The target is a stress-response A/B barrel domain-containing protein from Aeromicrobium.

Target sequence: MTQVVHTVLFELDPEQPDAVDAAVDALRALRSLPGVISMTVGPNVSPEGLAQGYTHALVAVFGSAADRDHYLTAPEHVAAVELLQPCLRHVAVVDVDVDVDVEA

Starting antibody Fv, numbered sequentially along VH and along VL: VH: QVQLVQSGAEVKKPGASVKVSCKASGYTFTHFIMHWVRQAPGQGLEWMGYILTFQDAPKYNEKFRGKATMTSDTSASTAYMELSSLRSDDTAVYYCARSHLLVRTFDYWGQGTTVTVSS VL: DIVMTQSPSTLSASVGDRVTITCKASQDVRYQLAWYQQKPGKAPKLLISDGSYLQSGVPSRFSGSGSGTEFTLTISSLQPDDFATYFCQQLYSSPYTFGQGTKLEIK

The predicted pose of the binder on its target:
């Protein structure tokens, strides 16, 4: 069983706080979409000084690459991206495959 | 290798229509959106709109609404743009270009399709 | 529509020169600006995304800066391959408008 850990780092514009809040709320609502095992969206609270300008992160776990692919094209995801795009300065995405044992 | 290959040059008379194709390869077609850009002879670049390939859902620059019709065929990894009621000022090179849904810079472009409208 | 105005429209320079091209937006586009290079008879090529991020495979002599309404593309030491037309494009608000272009010519 290969799950996908989908990590997204956002640099969101601090001069648009209402737009940022709306985009984060829309992203959090995507947790209820089919194939999403877990999802966390929130501000970067790291104290290490290595944020590289990234202000927020989304970390999601999908049951499969197919689940991740269906999520990326879902209408709710498209709607969240439209809210995000005007306040997005920069983004980085890393997807990692994770093999898990499945118990019957 | 990402590649966008467009259909060949077209010569049309005023009032005709033309359909330009853009065949994608080297990536998952439905993970990106496809834009269309025109460049009239000796002129700059003009964004015409895009198609959400995975939904076959276009978004037009209002200047081209009713002139251009954008569609996609996911089984063929191909985007199309049809221009109707051609006039001489529709003479241009038409490019397809892809972008990600989230980051909408045009990282790969087709080679362009020259459409010439003359009587 | 957001109007993108480039200056200069034409720039003559010699190999080795430092050149700067400016792009001004009619309203705030935050960081959402791209720069493209176009040679005659060819499709445009992406150089810079999000105002300042250099596209993979683009020489490091190219750099972008700015935000809001004013952006610059800089070529630190002009090479023969750099003689082309350069376009900016805002990607903040549809329609995603381009600047009118800057033609960089050999002196």
């Amino acid at each position: 069983m290969t799950q996908v850990v989908h990590t997204v780092l956002f640099e969101l514009d601090p001069e648009q706080p209402d737009a940022v809040d709306a985009a984060v709320d829309a992203l959090r609502a995507l947790r209820s979409l089919p194939g999403v095992i877990s999802m966390t969206v929130g501000p970067n609270v790291s104290p290490e000084g290595l944020a590289q300008g990234y202000t927020h992160a989304l970390v999601a776990v999908f049951g499969s690459a197919a689940d991740r692919d269906h999520y990326l094209t879902a209408p709710e995801h498209v709607a969240a991206v439209e809210l995000l795009q005007p306040c997005l300065r920069h983004v980085a995405v890393v997807d990692v495959d994770v093999d898990v044992d499945v118990e019957a | 290798q990402v590649q966008l290959v467009q259909s060949g040059a077209e010569v049309k008379k005023p009032g005709a229509s033309v359909k330009v194709s853009c065949k994608a390869s080297g990536y998952t077609f439905t993970h990106f959106i496809m834009h269309w850009v025109r460049q009239a002879p000796g002129q700059g670049l003009e964004w015409m709109g895009y198609i959400l390939t995975f939904q076959d859902a276009p978004k037009y620059n209002e200047k081209f609404r009713g002139k251009a019709t954008m569609t996609s065929d996911t089984s063929a990894s191909t985007a199309y743009m049809e221009l109707s009621s051609l006039r001489s000022d529709d003479t241009a090179v038409y490019y397809c270009a892809r972008s990600h849904l989230l980051v909408r810079t045009f990282d790969y472009w087709g080679q362009g399709t020259t459409v010439t409208v003359s009587s | 529509d957001i109007v993108m105005t480039q200056s200069p429209s034409t720039l003559s320079a010699s190999v080795g020169d430092r050149v700067t091209i400016t792009c001004k937006a009619s309203q705030d586009v935050r960081y959402q600006l791209a720069w493209y290079q176009q040679k005659p008879g060819k499709a445009p090529k992406l150089l810079i995304s999000d105002g300042s991020y250099l596209q993979s495979g683009v020489p490091s002599r190219f750099s972008g800066s700015g935000s809001g309404t004013e952006f610059t593309l800089t070529i630190s030491s002009l090479q023969p391959d750099d003689f082309a037309t350069y376009f900016c494009q805002q990607l903040y608000s549809s329609p995603y408008t381009f600047g009118q272009g800057t033609k960089l010519e050999i002196k």

All structures and outcomes here are computed predictions, with nothing measured in the laboratory.

Q: What does VH L102R, in CDR-H3, do?

A: It ranks far lower, so the starting design remains the incumbent. The leucine lies against target V81, L84, L88 and V91, whereas the arginine variant cannot be placed reliably. This hydrophobic patch probably accommodates a charge poorly.

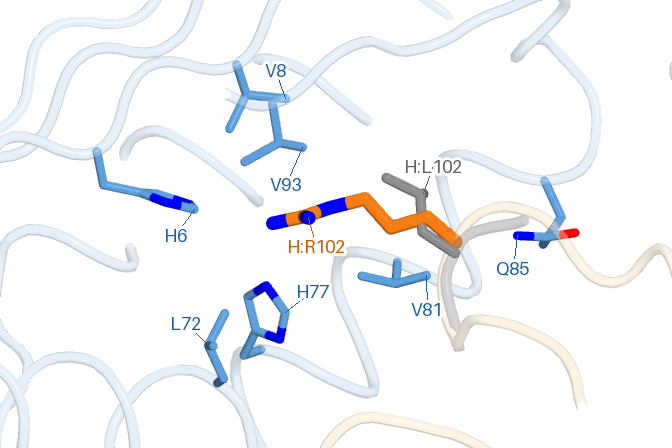
VH L102R, with the old side chain gray, the new one orange, and target residues including H77, V81 and Q85 blue. These views use one predicted model apiece and draw its polar contacts as dashes; the text goes by what most predictions agree on, which may be fewer bonds.

Q: How do VH L101D in CDR-H3 and VL R30N in CDR-L1 fare together?

A: They are predicted to be tolerated, but are not kept. Aspartate retains leucine's contact with target V81 and loses V78. Asparagine trades a salt bridge to target D13 and packing on Q16 for a hydrogen bond to the P86 backbone. Other hydrogen bonds rearrange too, so gains may offset losses.

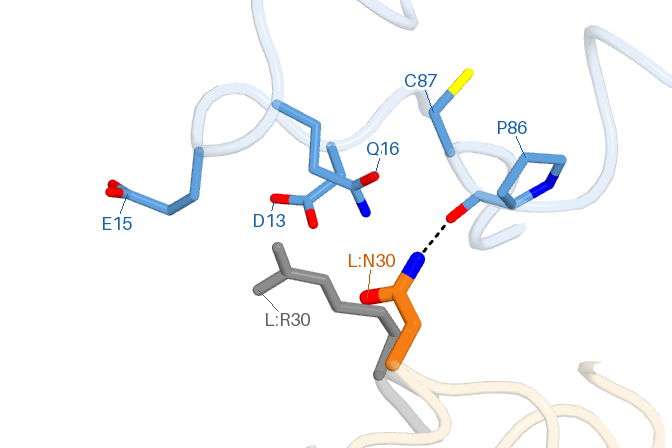
VL R30N with target D13, E15, Q16 and P86.

Q: What about VH T30A with VL Q32K, in CDR-H1 and CDR-L1?

A: The pair ranks higher and is carried forward. VH position 30 only grazes target T73 either way. Lysine keeps glutamine's hydrogen bond to the target L88 backbone but drops its Q85 contacts, while target Q85 switches backbone partners from VL L91 to VH L102. The contacts do not clearly explain the gain, and neither mutation can be credited alone.

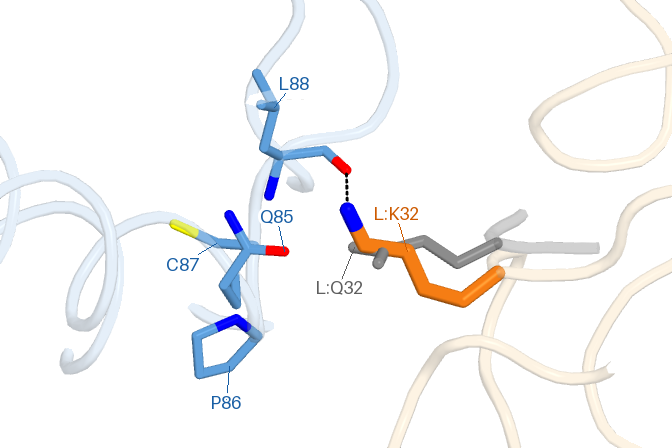
VL Q32K with target Q85, P86 and L88.

Q: Does a larger side chain in CDR-H1, VH A30I, matter?

A: The rank is about the same, and alanine stays. Isoleucine also just brushes target T73, suggesting that extra bulk finds little to grip here.

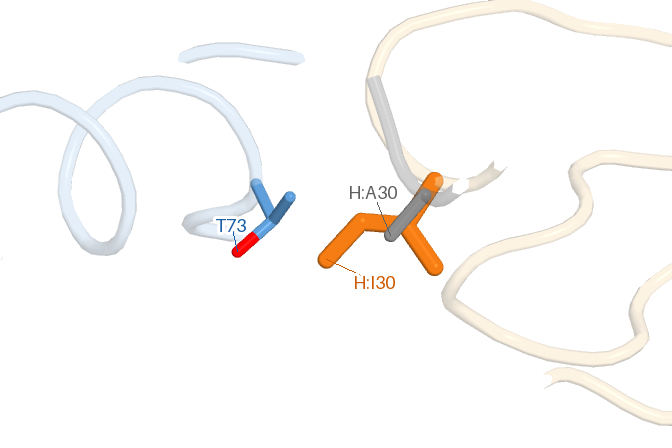
VH A30I with target T73.

Q: What follows from VL S94Y in CDR-L3?

A: It gives a better predicted binder, which becomes the incumbent. Serine has no persistent target contact, but tyrosine reaches target E82, packing against it and forming a hydrogen bond. VH Y50 also gains a hydrogen bond to that glutamate, and VL K32 one to the target Q85 backbone. The ring probably supplies both reach and packing surface.

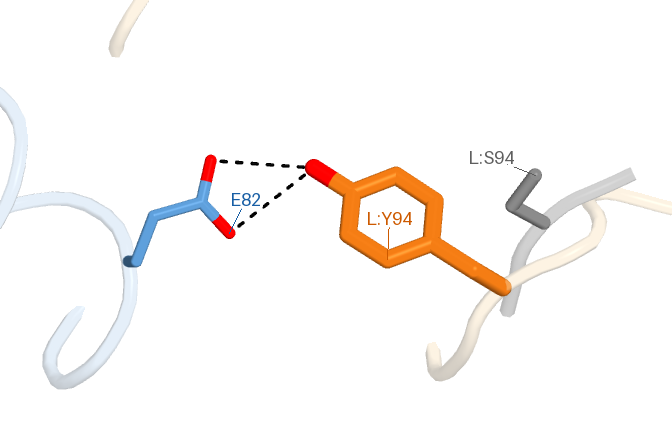
VL S94Y with target E82.

Q: How does another ring, VL Y94H, compare?

A: It is inferior by the score, so tyrosine stays. Histidine makes no lasting contact with target E82, and the bond from VH Y50 disappears too. The shorter side chain likely cannot span the gap.

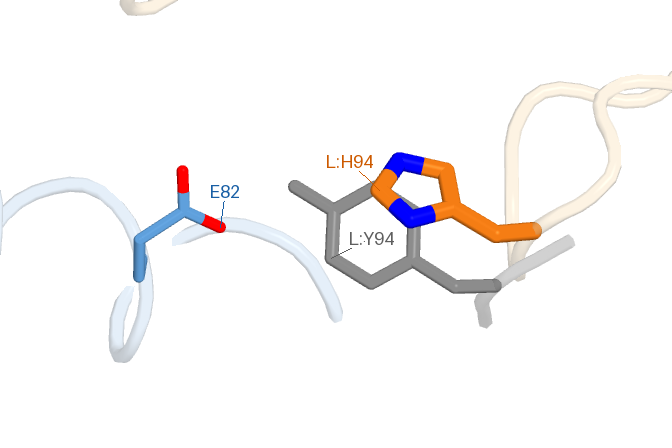
VL Y94H with target E82.

Q: What happens with VH F54S in CDR-H2 plus VL Y96F in CDR-L3?

A: The pair roughly ties the incumbent and is set aside. Serine keeps target T73 but loses V78, which VH L52 picks up, perhaps in compensation. Neither residue at VL position 96 steadily touches the target. Among other shifts, VL R30 exchanges its salt bridge to target D13 for a hydrogen bond to the P86 backbone.

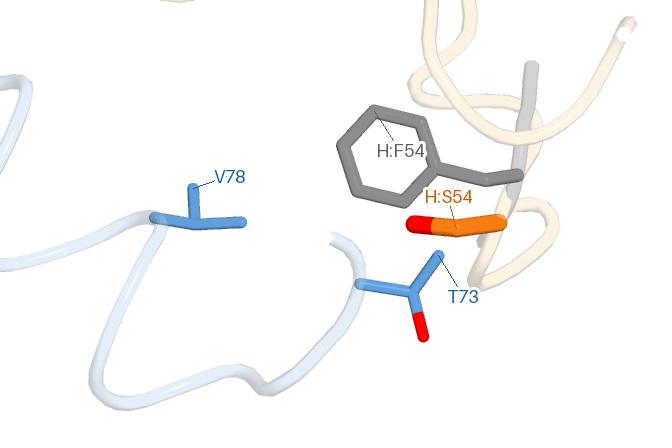
VH F54S with target T73 and V78.

Q: How do two CDR3 tryptophans, VH L102W and VL Y92W, perform?

A: They are predicted to be severely damaging and are discarded. VH W102 touches target F10, V81, L84 and V91, where leucine touches V81 and L88. VL W92 stays on target P86 but loses tyrosine's hydrogen bond to Q16, and VL R30 loses its bridge to target D13. The bulk may displace neighboring contacts, though neither mutation is isolated.

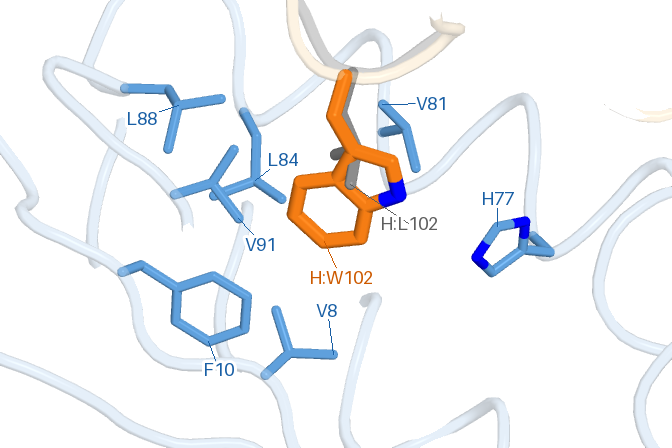
VH L102W with target F10, V81, L84 and V91.

Q: What is the effect of VH V103P in CDR-H3?

A: It is predicted to be neutral, so valine stays. Proline packs against target V91, which valine only skims, and VH L102 adds packing on target L84 and Q85. However, VH L101 leaves target V78, possibly cancelling the benefit.

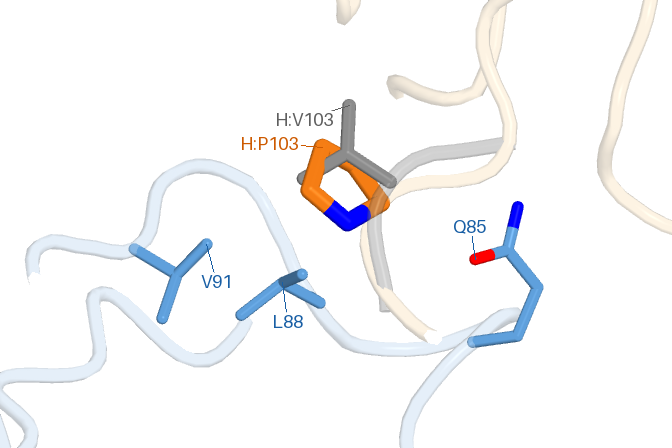
VH V103P with target Q85, L88 and V91.

Q: Where does VL R30Q rank?

A: It ranks far lower, and arginine is retained. Glutamine still rests on target Q16 but cannot form the salt bridge to D13. Charge pairing plausibly matters beside this acidic loop. The earlier variants that lose the bridge without penalty both gain a bond to the target P86 backbone, which glutamine lacks.

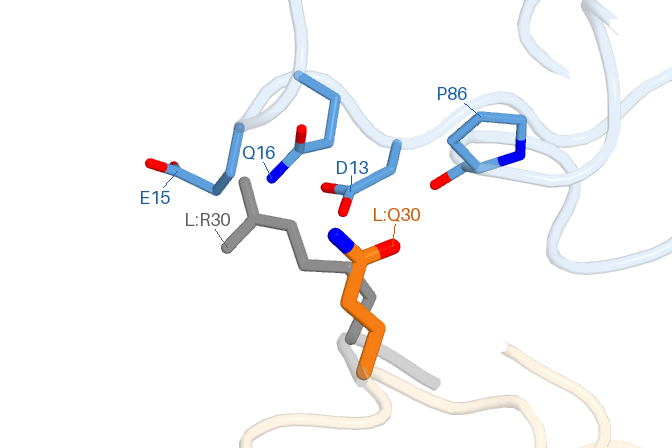
VL R30Q with target D13, E15, Q16 and P86.

Q: What does an aromatic residue in CDR-H3, VH L101F, bring?

A: It yields a poorer predicted binder and is dropped. Leucine spans target V78 and V81, while phenylalanine touches only V81. Aspartate also loses target V78 in a tolerated pair, so the ring's size or shape may matter more than the missing contact.

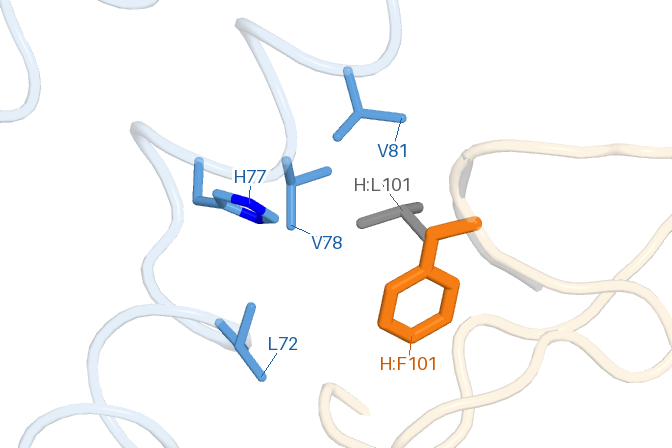
VH L101F with target H77, V78 and V81.

Q: How does a positive charge in CDR-L3, VL Y94R, fare?

A: It is expected to hurt, and tyrosine remains. Arginine forms a salt bridge to target E82, but tyrosine's packing and the hydrogen bond from VH Y50 are lost. Matching charges apparently does not replace that combined arrangement.

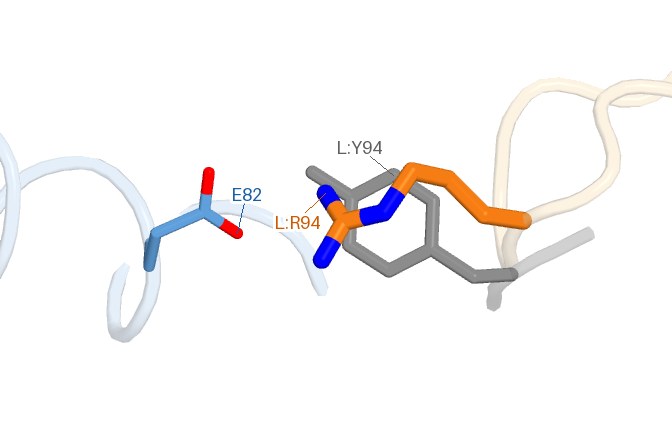
VL Y94R with target E82.

Q: What about a negative charge in CDR-L1, VL Y31E?

A: It ranks lower and is not adopted. Glutamate keeps the packing on target R89 and adds a salt bridge. Yet VL K32 loses its hydrogen bond to the target Q85 backbone, and VL Y53 its bond to target E11. Those losses may outweigh the new pairing.

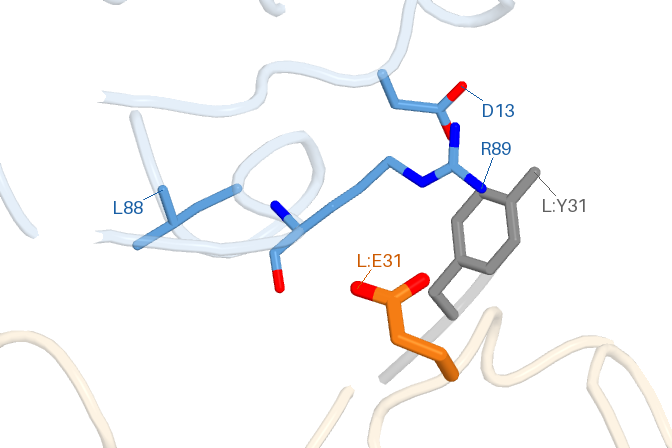
VL Y31E with target D13, L88 and R89.

Q: What comes of VH P58A in CDR-H2 with VL Y53R in CDR-L2?

A: They are about level by the score, leaving the incumbent in place. VH position 58 has no stable target contact in either form. Arginine preserves tyrosine's packing on target H90 and turns the E11 hydrogen bond into a salt bridge, seemingly an even exchange.

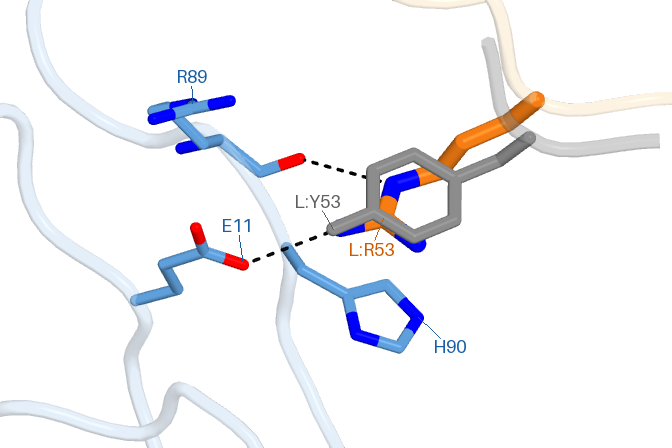
VL Y53R with target E11, R89 and H90.

Q: What does VH H100S, in CDR-H3, do?

A: It is superior by the score and becomes the incumbent. Neither histidine nor serine holds a target contact, but nearby VH L102 gains packing on target V91. The effect is probably indirect, with the smaller residue letting the loop settle against the hydrophobic patch.

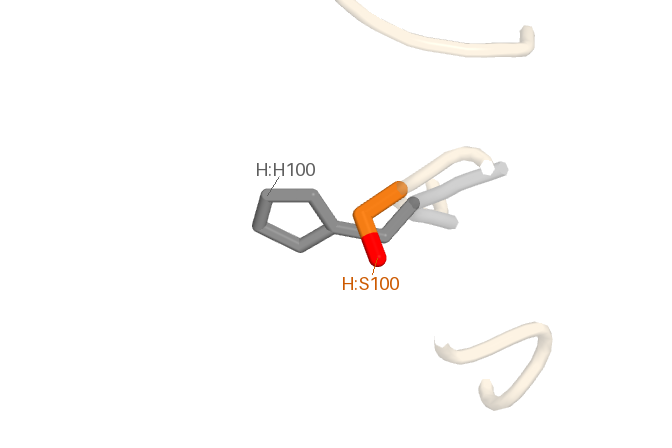
VH H100S, with no target residue near enough to be drawn.

Q: And serine further along that loop, VH R104S?

A: It makes a much poorer predicted binder and is rejected. Arginine forms a salt bridge to target E82 and lies against Q85, whereas serine offers only a hydrogen bond to Q85. VH Y50 and VL Y94 also lose hold of target E82, suggesting that arginine organizes the whole cluster.

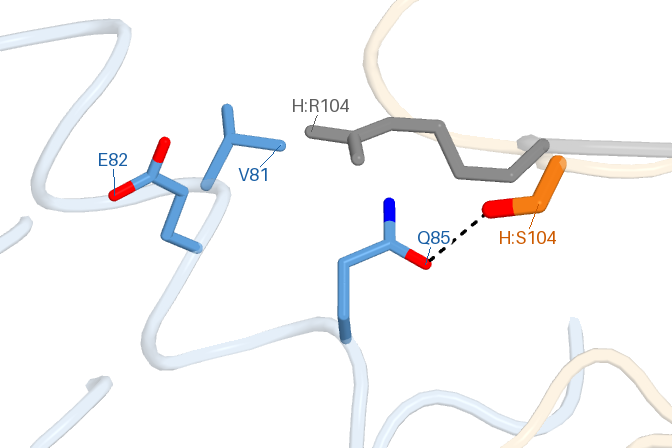
VH R104S with target V81, E82 and Q85.

Q: How does VH L102N, similar in size but polar, compare?

A: It is predicted to be damaging, so leucine stays. Asparagine keeps the contact with target V81 and the backbone hydrogen bond to Q85, but loses V91. An amide likely suits this nonpolar surface less well.

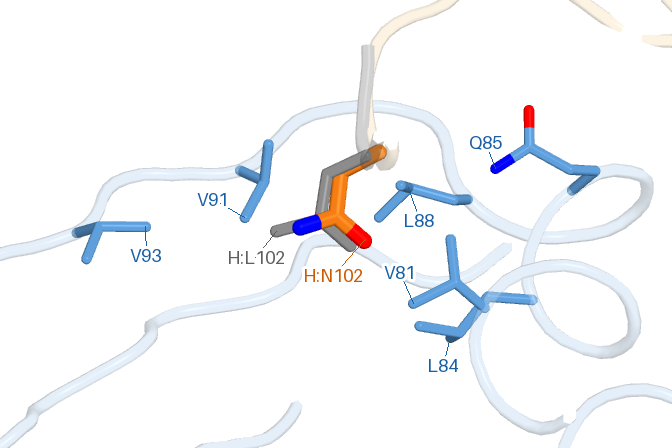
VH L102N with target V81, Q85 and V91.

The best design overall carries VH T30A and H100S with VL Q32K and S94Y. It ranks far higher than the start, and its interface is predicted with confidence.

Final sequence: VH: QVQLVQSGAEVKKPGASVKVSCKASGYTFAHFIMHWVRQAPGQGLEWMGYILTFQDAPKYNEKFRGKATMTSDTSASTAYMELSSLRSDDTAVYYCARSSLLVRTFDYWGQGTTVTVSS VL: DIVMTQSPSTLSASVGDRVTITCKASQDVRYKLAWYQQKPGKAPKLLISDGSYLQSGVPSRFSGSGSGTEFTLTISSLQPDDFATYFCQQLYSYPYTFGQGTKLEIK

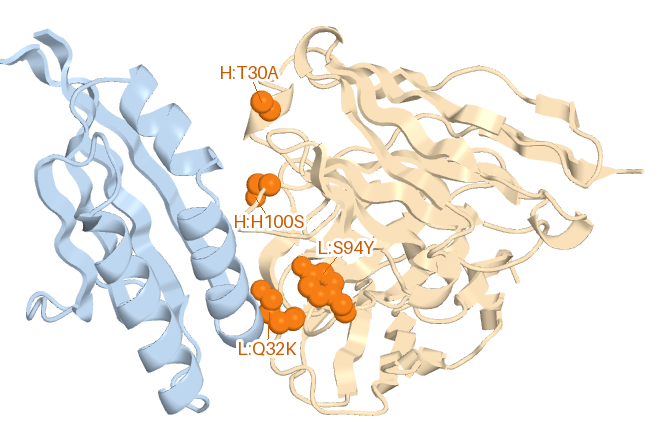
The final complex, with the target pale blue, the binder pale orange and side chains that differ from the start as orange spheres.

The predictions favor a binder that covers the target's hydrophobic patch with moderately sized nonpolar side chains: VH L101 on target V78 and V81, and VH L102 on target V81 and V91, helped by a small residue at VH position 100. VH F54 extends the cover to target T73, though it appears replaceable. Target E82 is best met by arginine at VH position 104, together with hydrogen bonds from VH Y50 and VL Y94.

On the light chain, the predictions also favor VL R30 beside target D13 and E15, and VL Y31 against target D13 and R89. VL K32 donates hydrogen bonds to the target backbone at Q85 and L88, while VL Y53 engages target E11 and H90.

They argue against polar or charged residues at VH position 102, phenylalanine at VH position 101, the paired tryptophans, and removing VH R104 or, without compensation, VL R30. Trading a well-packed tyrosine for a salt bridge brings no predicted gain wherever it is tried.